Client: The target is the inactive histone-lysine N-methyltransferase SUVR2 from Pentapetalae, possibly just one domain: MNKKETKTRVANAFRAMKAIGISEDKVKPVLKSLLILYDKNWALIEEENYRALADAIFERDELEAAEQSKKKIVNSQTTIRKKQPRQLKSLSGR

The starting nanobody, numbered sequentially like the target, is: QVQLVESGGGLVQAGGSLRLSCAASGFTSLDSVTYWYRQAPGKEREWVAAIPKAFDRTRYADSVKGRFTISRDNAKNTVYLQMNSLKPEDTAVYYCNVKVMLPDFDVDEYWGQGTQVTVSA

Here is the predicted structure of the unmutated complex.
Amino acid sequence: MNKKETKTRVANAFRAMKAIGISEDKVKPVLKSLLILYDKNWALIEEENYRALADAIFERDELEAAEQSKKKIVNSQTTIRKKQPRQLKSLSGR
Amino acid sequence: QVQLVESGGGLVQAGGSLRLSCAASGFTSLDSVTYWYRQAPGKEREWVAAIPKAFDRTRYADSVKGRFTISRDNAKNTVYLQMNSLKPEDTAVYYCNVKVMLPDFDVDEYWGQGTQVTVSA
């Protein structure tokens, strides 16, 4: 696939994700990872209105949120870690 | 610079299990994908499994589905390959490979040194 065609397909992917509120900064690393994973098979990325791309971005957002929650739980548990597993304590003390 | 170090290879009887590790050091991008490949004597190197760093999408070659599991620990910059129900046909040097997409959408890649897995009948 030539560079002109690739730039067009990338721009289309960014436009599609922007239409559902996803910024280019979030799209770019996930799109690159999917292109690697699918061996640059754009059909797998573009089908169903970029469903695979949107789903992967959502999965990444969930992973980031889970990691931030773990960091907050660990920090709060450092001082008061005598009663319950870290996860249970953070739920009860909010 | 990125360096990849495989470990966990060895000799095992058919039906046994091994866990391979690929530890990365140096700069590693979130838009990377880690692969395991293997090469048996006299054969071409073949893909085994893949896992992206940024999200949970794993892929496997048909020959290992249901027996091998790829996973990662991003905090340790390490990717694992759990190999169960090993067969003599799984005997090969196993290589860790990291692929990264360049700004011009070419793919750059890094390879480890390989670790030998030998499955005896």

Consultant: All structures and binding effects here are computed, so treat them as plausible guesses rather than measurements.

Client: The first step mutates the binder with S29F, A54S and K99Q. Ser29 has no steady contact, Ala54 grazes target Arg60 and Leu63, and Lys99 rests on target Ile36. Which way does predicted binding move?

Consultant: Upward, in the prediction, so this becomes the parent. Ser54 settles against Arg60, Gln99 keeps Ile36, and Phe29 stays free. Binder Tyr35 gains a hydrogen bond to target Leu37's backbone. Removing a positive charge may suit this lysine-rich helix, but no mutation is isolated.

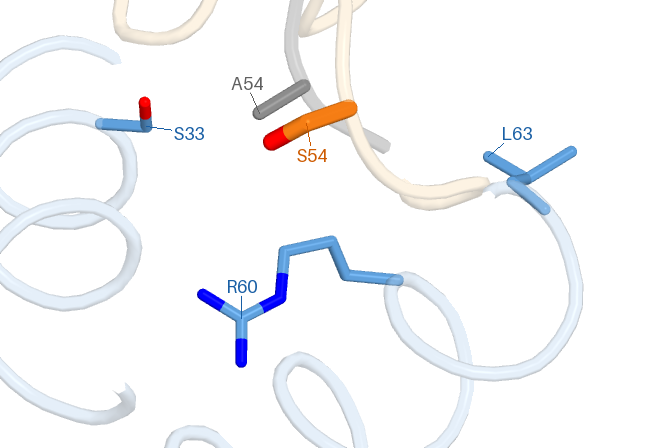
A54S near Ser33, Arg60 and Leu63, with the old side chain gray, the new orange and target residues blue. Here and below, any dashes link polar atoms that lie close in one sampled model; only those that persist from model to model count as bonds in the text.

Client: Next come D56S and F105W. Asp56's backbone hydrogen-bonds to target Glu59. Phe105, in CDR3, touches target Thr6, Val10, Lys32 and Leu35, its backbone bonding to Lys40. Harmful or helpful?

Consultant: Helpful, the predictions suggest, and both carry forward. Ser56 adds a second hydrogen bond to Glu59 and removes a like charge. Trp105 gives up Thr6 and Lys40 but reaches Lys28 and Leu31, its larger ring plausibly covering more nonpolar surface.

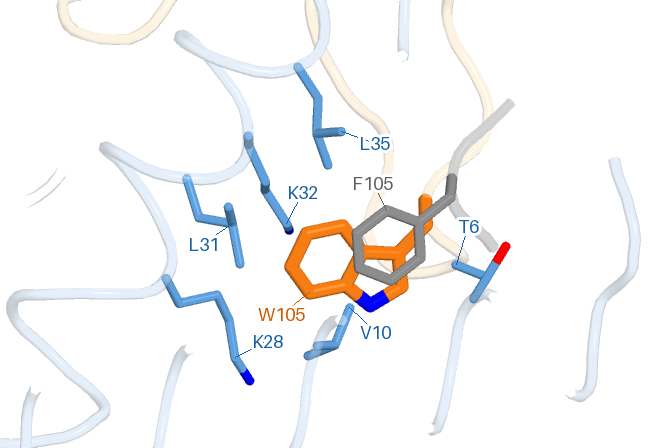
F105W among target Val10, Lys28, Leu31, Lys32 and Leu35.

Client: Better, worse or tie for M101K, P103A and V107L? Met101 lies against target Lys32, Leu35 and Ile36; Pro103 brushes Lys32, and Val107 brushes Ile36 and Lys40.

Consultant: Predicted far worse, with no reliable binding arrangement. I suspect Lys101, which brings positive charge to a greasy patch flanked by lysines.

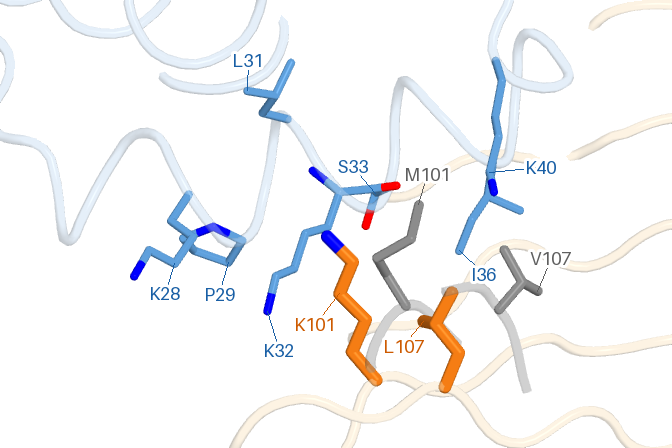
M101K and V107L overlaid on the parent complex, near target Lys32, Ile36 and Lys40.

Client: Could S54Q, R57S and P103K tighten the modelled hold? Ser54 contacts target Arg60, Pro103 grazes Lys32, and Arg57 lies along Leu37, Tyr38 and Ala52, hydrogen-bonding to Tyr38.

Consultant: No, the predicted hold stays similar, so the parent stands. The binder shifts, and Gln54 hydrogen-bonds to target Ser33 and Pro29's backbone. That may offset Ser57 making little contact and Lys103 none that lasts.

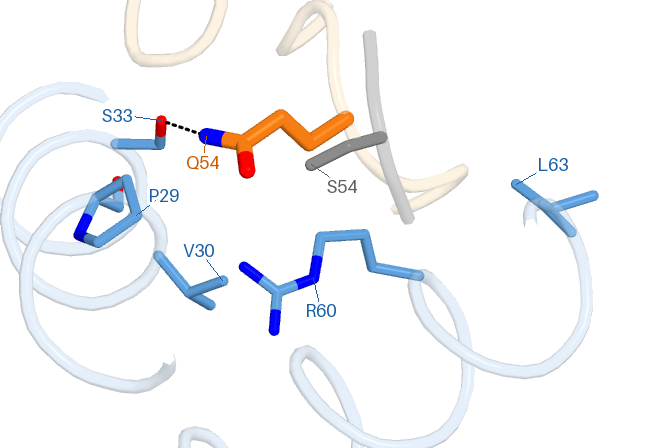
S54Q beside target Pro29, Ser33 and Arg60.

Client: Is the nanobody predicted to bind better or worse after L30N, A50G, R57K and D106S? Leu30 meets target Glu64, Ala50 and Asp106 skim Leu37 and Lys40 respectively, and Arg57 bonds to Tyr38.

Consultant: Much worse, as modelled. Lys57 keeps Leu37 and Tyr38 but loses the hydrogen bond, while Asn30 leaves Glu64 and Ser106 leaves Lys40. Losing Arg57 was tolerated in the previous step, so it may not explain this alone.

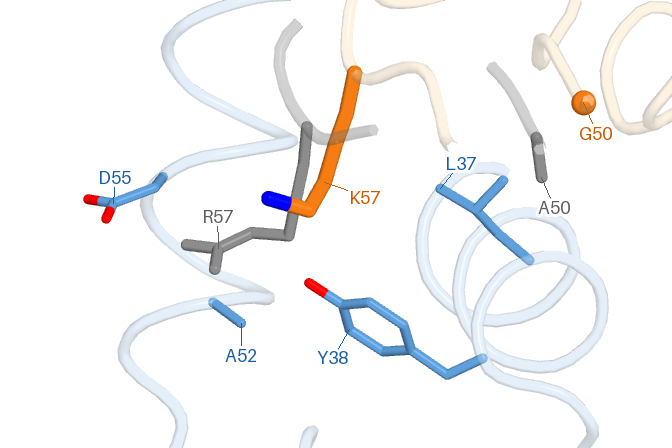
R57K and A50G near target Leu37, Tyr38 and Ala52.

Client: Are K53R and P103E worth keeping? Lys53 only grazes target Leu63, and Pro103 target Lys32.

Consultant: Not especially; predicted binding barely changes. Arg53 still grazes Leu63, and Glu103 skims Lys28 and Lys32 without a salt bridge. Both positions seem peripheral.

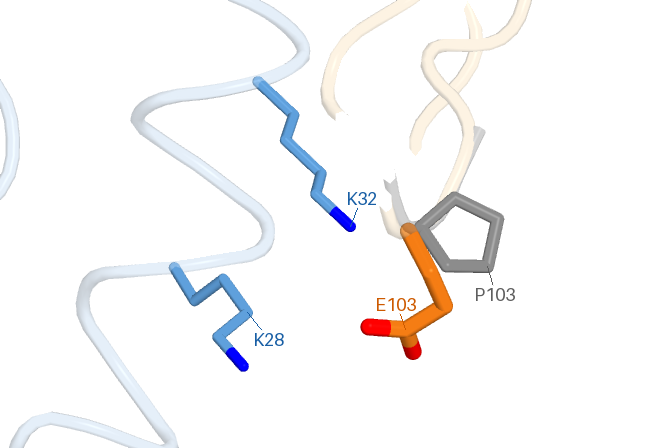
P103E beside target Lys28 and Lys32.

Client: Take L30Y, D31Q, P52V and F55L. Leu30 touches target Glu64, and Pro52 brushes Leu37. Asp31 contacts target Pro29, bonds to Ser33 through its backbone and salt-bridges Arg60. Phe55, in CDR2, nestles among target Val30, Ser33, Leu34, Leu37, Ala56 and Glu59. Up or down?

Consultant: Predicted binding drops sharply. Val52 meets Leu37, but Tyr30 loses contact, Gln31 loses the salt bridge, and Leu55 touches only Arg60. Vacating Phe55's site between two helices probably costs a good deal.

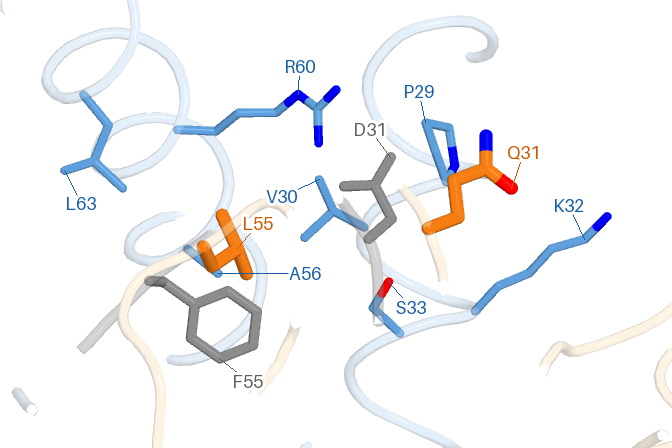
F55L and D31Q near target Pro29, Val30, Ser33, Ala56 and Arg60.

Client: Do L30Y, D31L, F55Y and M101Y harm or help? They replace the contacts with target Glu64 and Arg60, the ring between the helices, and the methionine on Leu35 and Ile36.

Consultant: They are predicted to harm greatly, and no trustworthy complex emerges. Leu31 cannot form a salt bridge, and Tyr55's hydroxyl may fit a nonpolar site poorly, but the causes are inseparable.

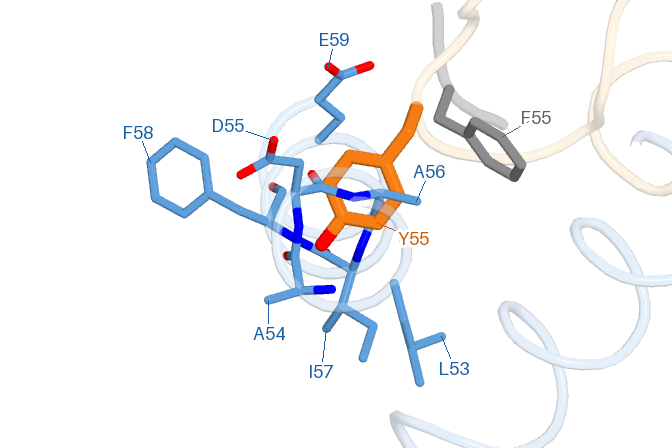
F55Y overlaid on the parent complex, near target Asp55, Ala56 and Glu59.

Client: How would you tag D31W with V107E? Asp31 pairs with target Arg60; Val107 skims target Ile36 and Lys40.

Consultant: Far worse, by prediction. Glu107 salt-bridges Lys40, binder Asp106 pairs with target Lys3, and Trp31 covers target Pro29 and Lys32. Those gains apparently cannot compensate, perhaps because the Arg60 bridge is gone.

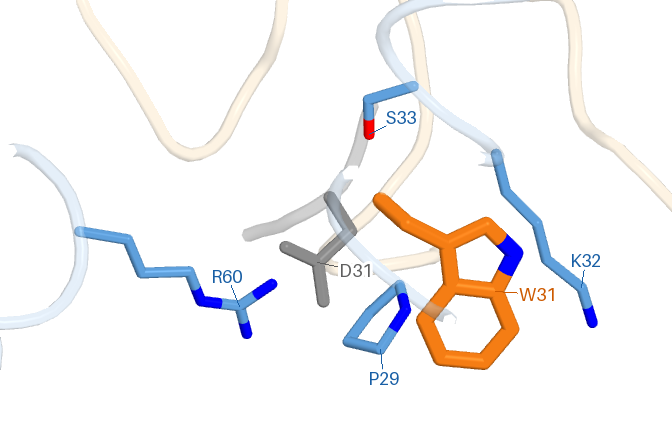
D31W near target Pro29, Lys32, Ser33 and Arg60.

Client: Might R59Y and V100I give a tighter predicted grip? Arg59 lies on target Leu37 and Tyr38 and hydrogen-bonds to Leu37's backbone; Val100 grazes target Ile36.

Consultant: No, a looser one is expected. Ile100 still grazes Ile36, while Tyr59 only rests on Leu37. The binder shifts, and its Tyr35 also loses the bond to Leu37. Arg59 may help position it at this helix end.

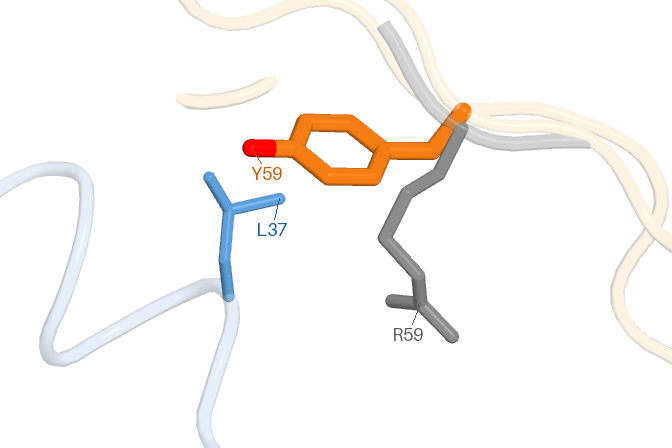
R59Y beside target Leu37, with the parent overlaid on the new arrangement.

Client: Better or worse after Y35P, P52Q and S54L? Tyr35 hydrogen-bonds to the backbones of target Ile36 and Leu37, Pro52 brushes Leu37, and Ser54 meets target Arg60.

Consultant: Far worse in the prediction, with no convincing placement. Proline cannot supply Tyr35's hydrogen bonds and could distort its strand, though the other mutations may contribute.

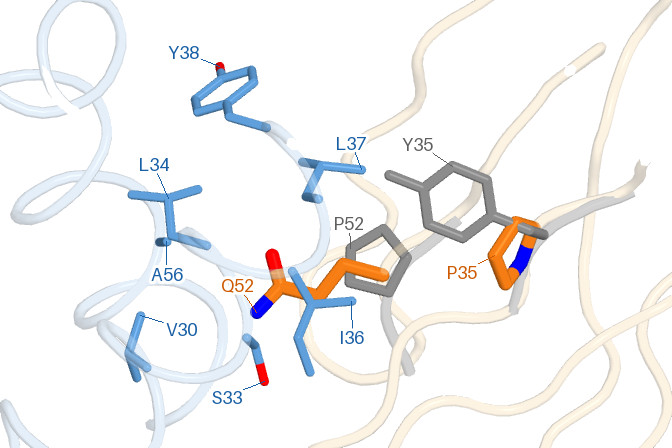
Y35P and P52Q overlaid on the parent complex, near target Ser33, Ile36 and Leu37.

Client: Would you keep A50F, S54R, F55R and Q99L? Ala50 grazes target Leu37, Ser54 and Gln99 meet target Arg60 and Ile36 respectively, and Phe55 sits between the helices.

Consultant: No, predicted binding declines. The binder docks differently, with Phe50 on target Leu44, Leu99 on Leu37, and neither new arginine engaged. Positive charges probably suit neither the nonpolar site nor Arg60's neighborhood.

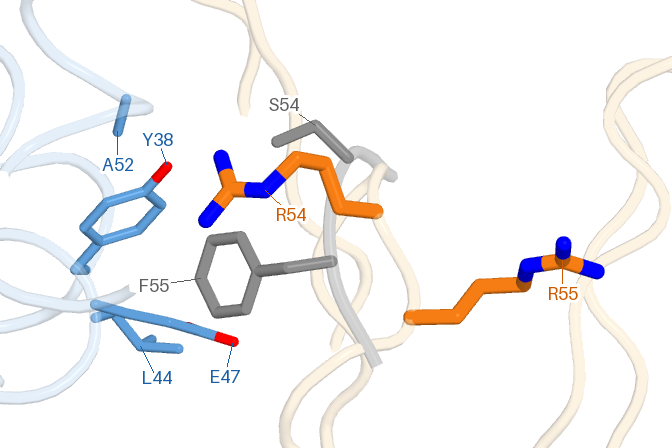
F55R and S54R with target Tyr38, Leu44, Glu47 and Ala52, the parent overlaid on the new arrangement.

Client: Which direction for F55V, W105F and D106Y? Phe55 and Trp105 cover the patches around target Leu34 and Leu31 respectively; Asp106 skims target Lys40.

Consultant: Steeply downward, as computed, leaving no dependable complex. Phe105 was accommodated earlier, so I suspect the small Val55 or the lost negative charge at 106.

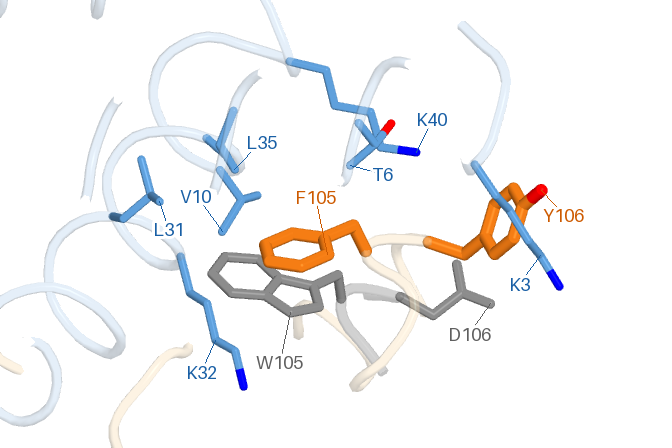
W105F and D106Y near target Lys3, Val10, Leu31, Leu35 and Lys40.

Client: Are S54D and M101Y helpful or harmful? Ser54 touches target Arg60, and Met101 target Lys32, Leu35 and Ile36.

Consultant: Very harmful, the predictions say. Asp54 salt-bridges Arg60 and hydrogen-bonds to target Ser33, Tyr101 keeps methionine's partners, and binder Asp31 loses its Ser33 bond. These contacts don't explain so large a drop.

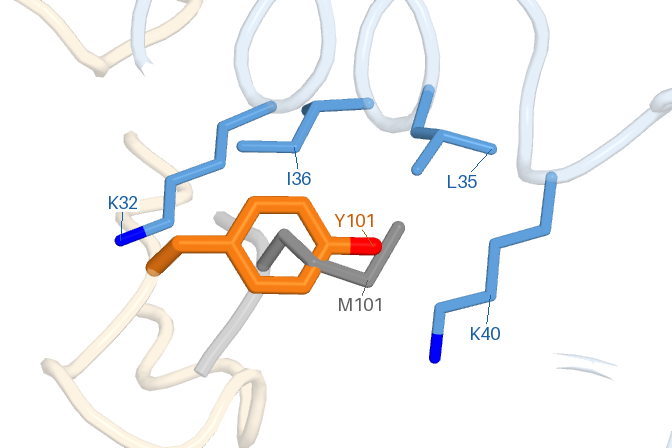
M101Y against target Lys32, Leu35, Ile36 and Lys40.

Client: What is the tag for P52I and S56G? Pro52 brushes target Leu37, and Ser56 bonds twice to target Glu59.

Consultant: Predicted worse. Ile52 reaches target Ser33, Leu34 and Leu37, but Gly56 releases Glu59, and binder Asp31 and Phe55 both lose contacts with Ser33. Isoleucine may crowd its neighbors, or glycine may loosen the loop.

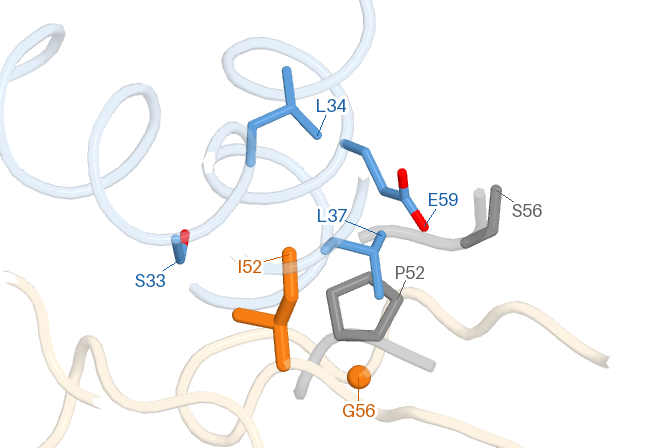
P52I and S56G near target Ser33, Leu34, Leu37 and Glu59.

Client: Could T28I, K53R, S56N and L102D strengthen the computed hold? Thr28 has no steady contact, Lys53 and Leu102 graze target Leu63 and Lys32 respectively, and Ser56 bonds to target Glu59.

Consultant: Yes, the predicted hold is tighter, making this the parent. Asp102's backbone bonds to Lys32, Asn56 keeps only the backbone bond to Glu59, and binder Arg57 salt-bridges Glu59. Ile28 stays free and Arg53 peripheral. Negative charge plausibly suits the nearby lysines, though credit cannot be assigned.

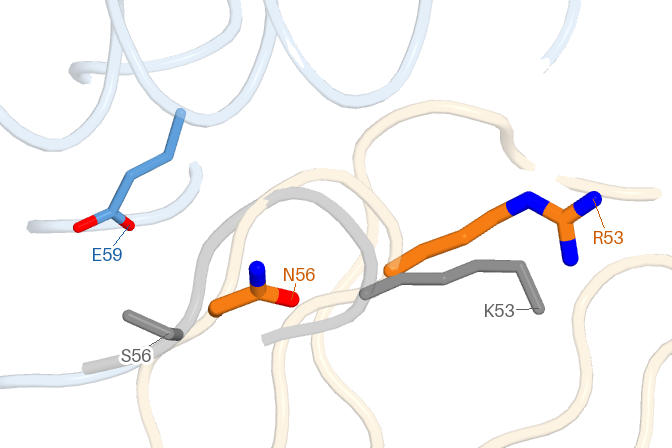
S56N and K53R with target Glu59.

Client: Better or worse with D31E and S54D? Asp31 holds target Pro29, Ser33 and Arg60, while Ser54 rests on Arg60.

Consultant: Worse, as predicted. The binder shifts, Asp54 takes over bonding to Ser33 and Arg60, and Glu31 keeps only Pro29. Binder Asp102 also loses target Lys32. Geometry seems to matter as well as charge.

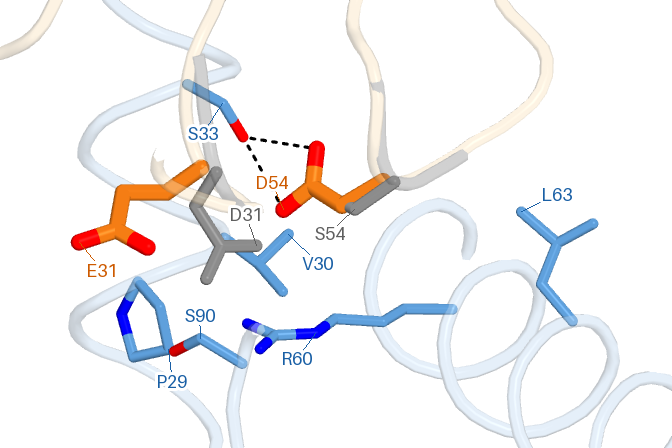
S54D and D31E near target Pro29, Ser33 and Arg60.

Client: Which design comes out best?

Consultant: The parent combining S29F, A54S, K99Q, F105W, T28I, K53R, L102D and Asn56. It has a confidently modelled interface and is predicted to bind far better than the start: QVQLVESGGGLVQAGGSLRLSCAASGFIFLDSVTYWYRQAPGKEREWVAAIPRSFNRTRYADSVKGRFTISRDNAKNTVYLQMNSLKPEDTAVYYCNVQVMDPDWDVDEYWGQGTQVTVSA

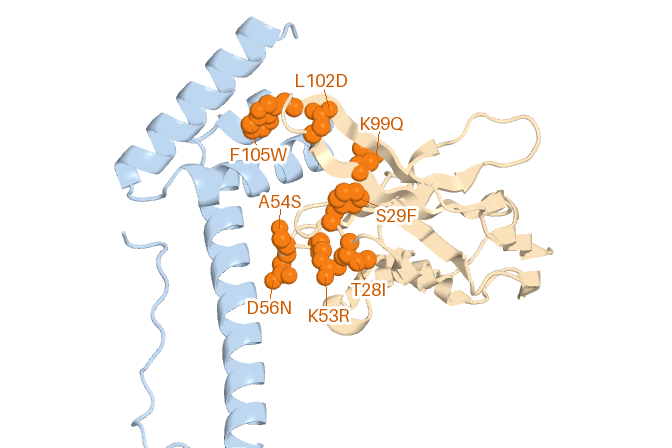
The final complex, target pale blue and binder pale orange, with side chains that differ from the start as orange spheres.

Client: What does this target want from a binder?

Consultant: The predictions favor nonpolar side chains at three binder positions: Phe55 against target Val30, Leu34 and Ala56; Met101 over Leu35 and Ile36; and Trp105 across Val10, Leu31 and Leu35.

Around these, they favor precise polar contacts. Binder Asp31 pairs with target Arg60, Tyr35 and Arg59 bond to the target backbone around Leu37, and Asn56 and Arg57 engage target Glu59. Acidic Asp102 and Asp106 sit by target Lys32 and Lys3, and a neutral residue appears to suit 54. Positions 53 and 103 look tolerant.

Avoid replacing Asp31, Phe55 or Met101, removing the bonds at 35 and 59, or placing aspartate at 54. Every such variant is predicted to bind worse, even when it adds a salt bridge, although each carries other mutations too.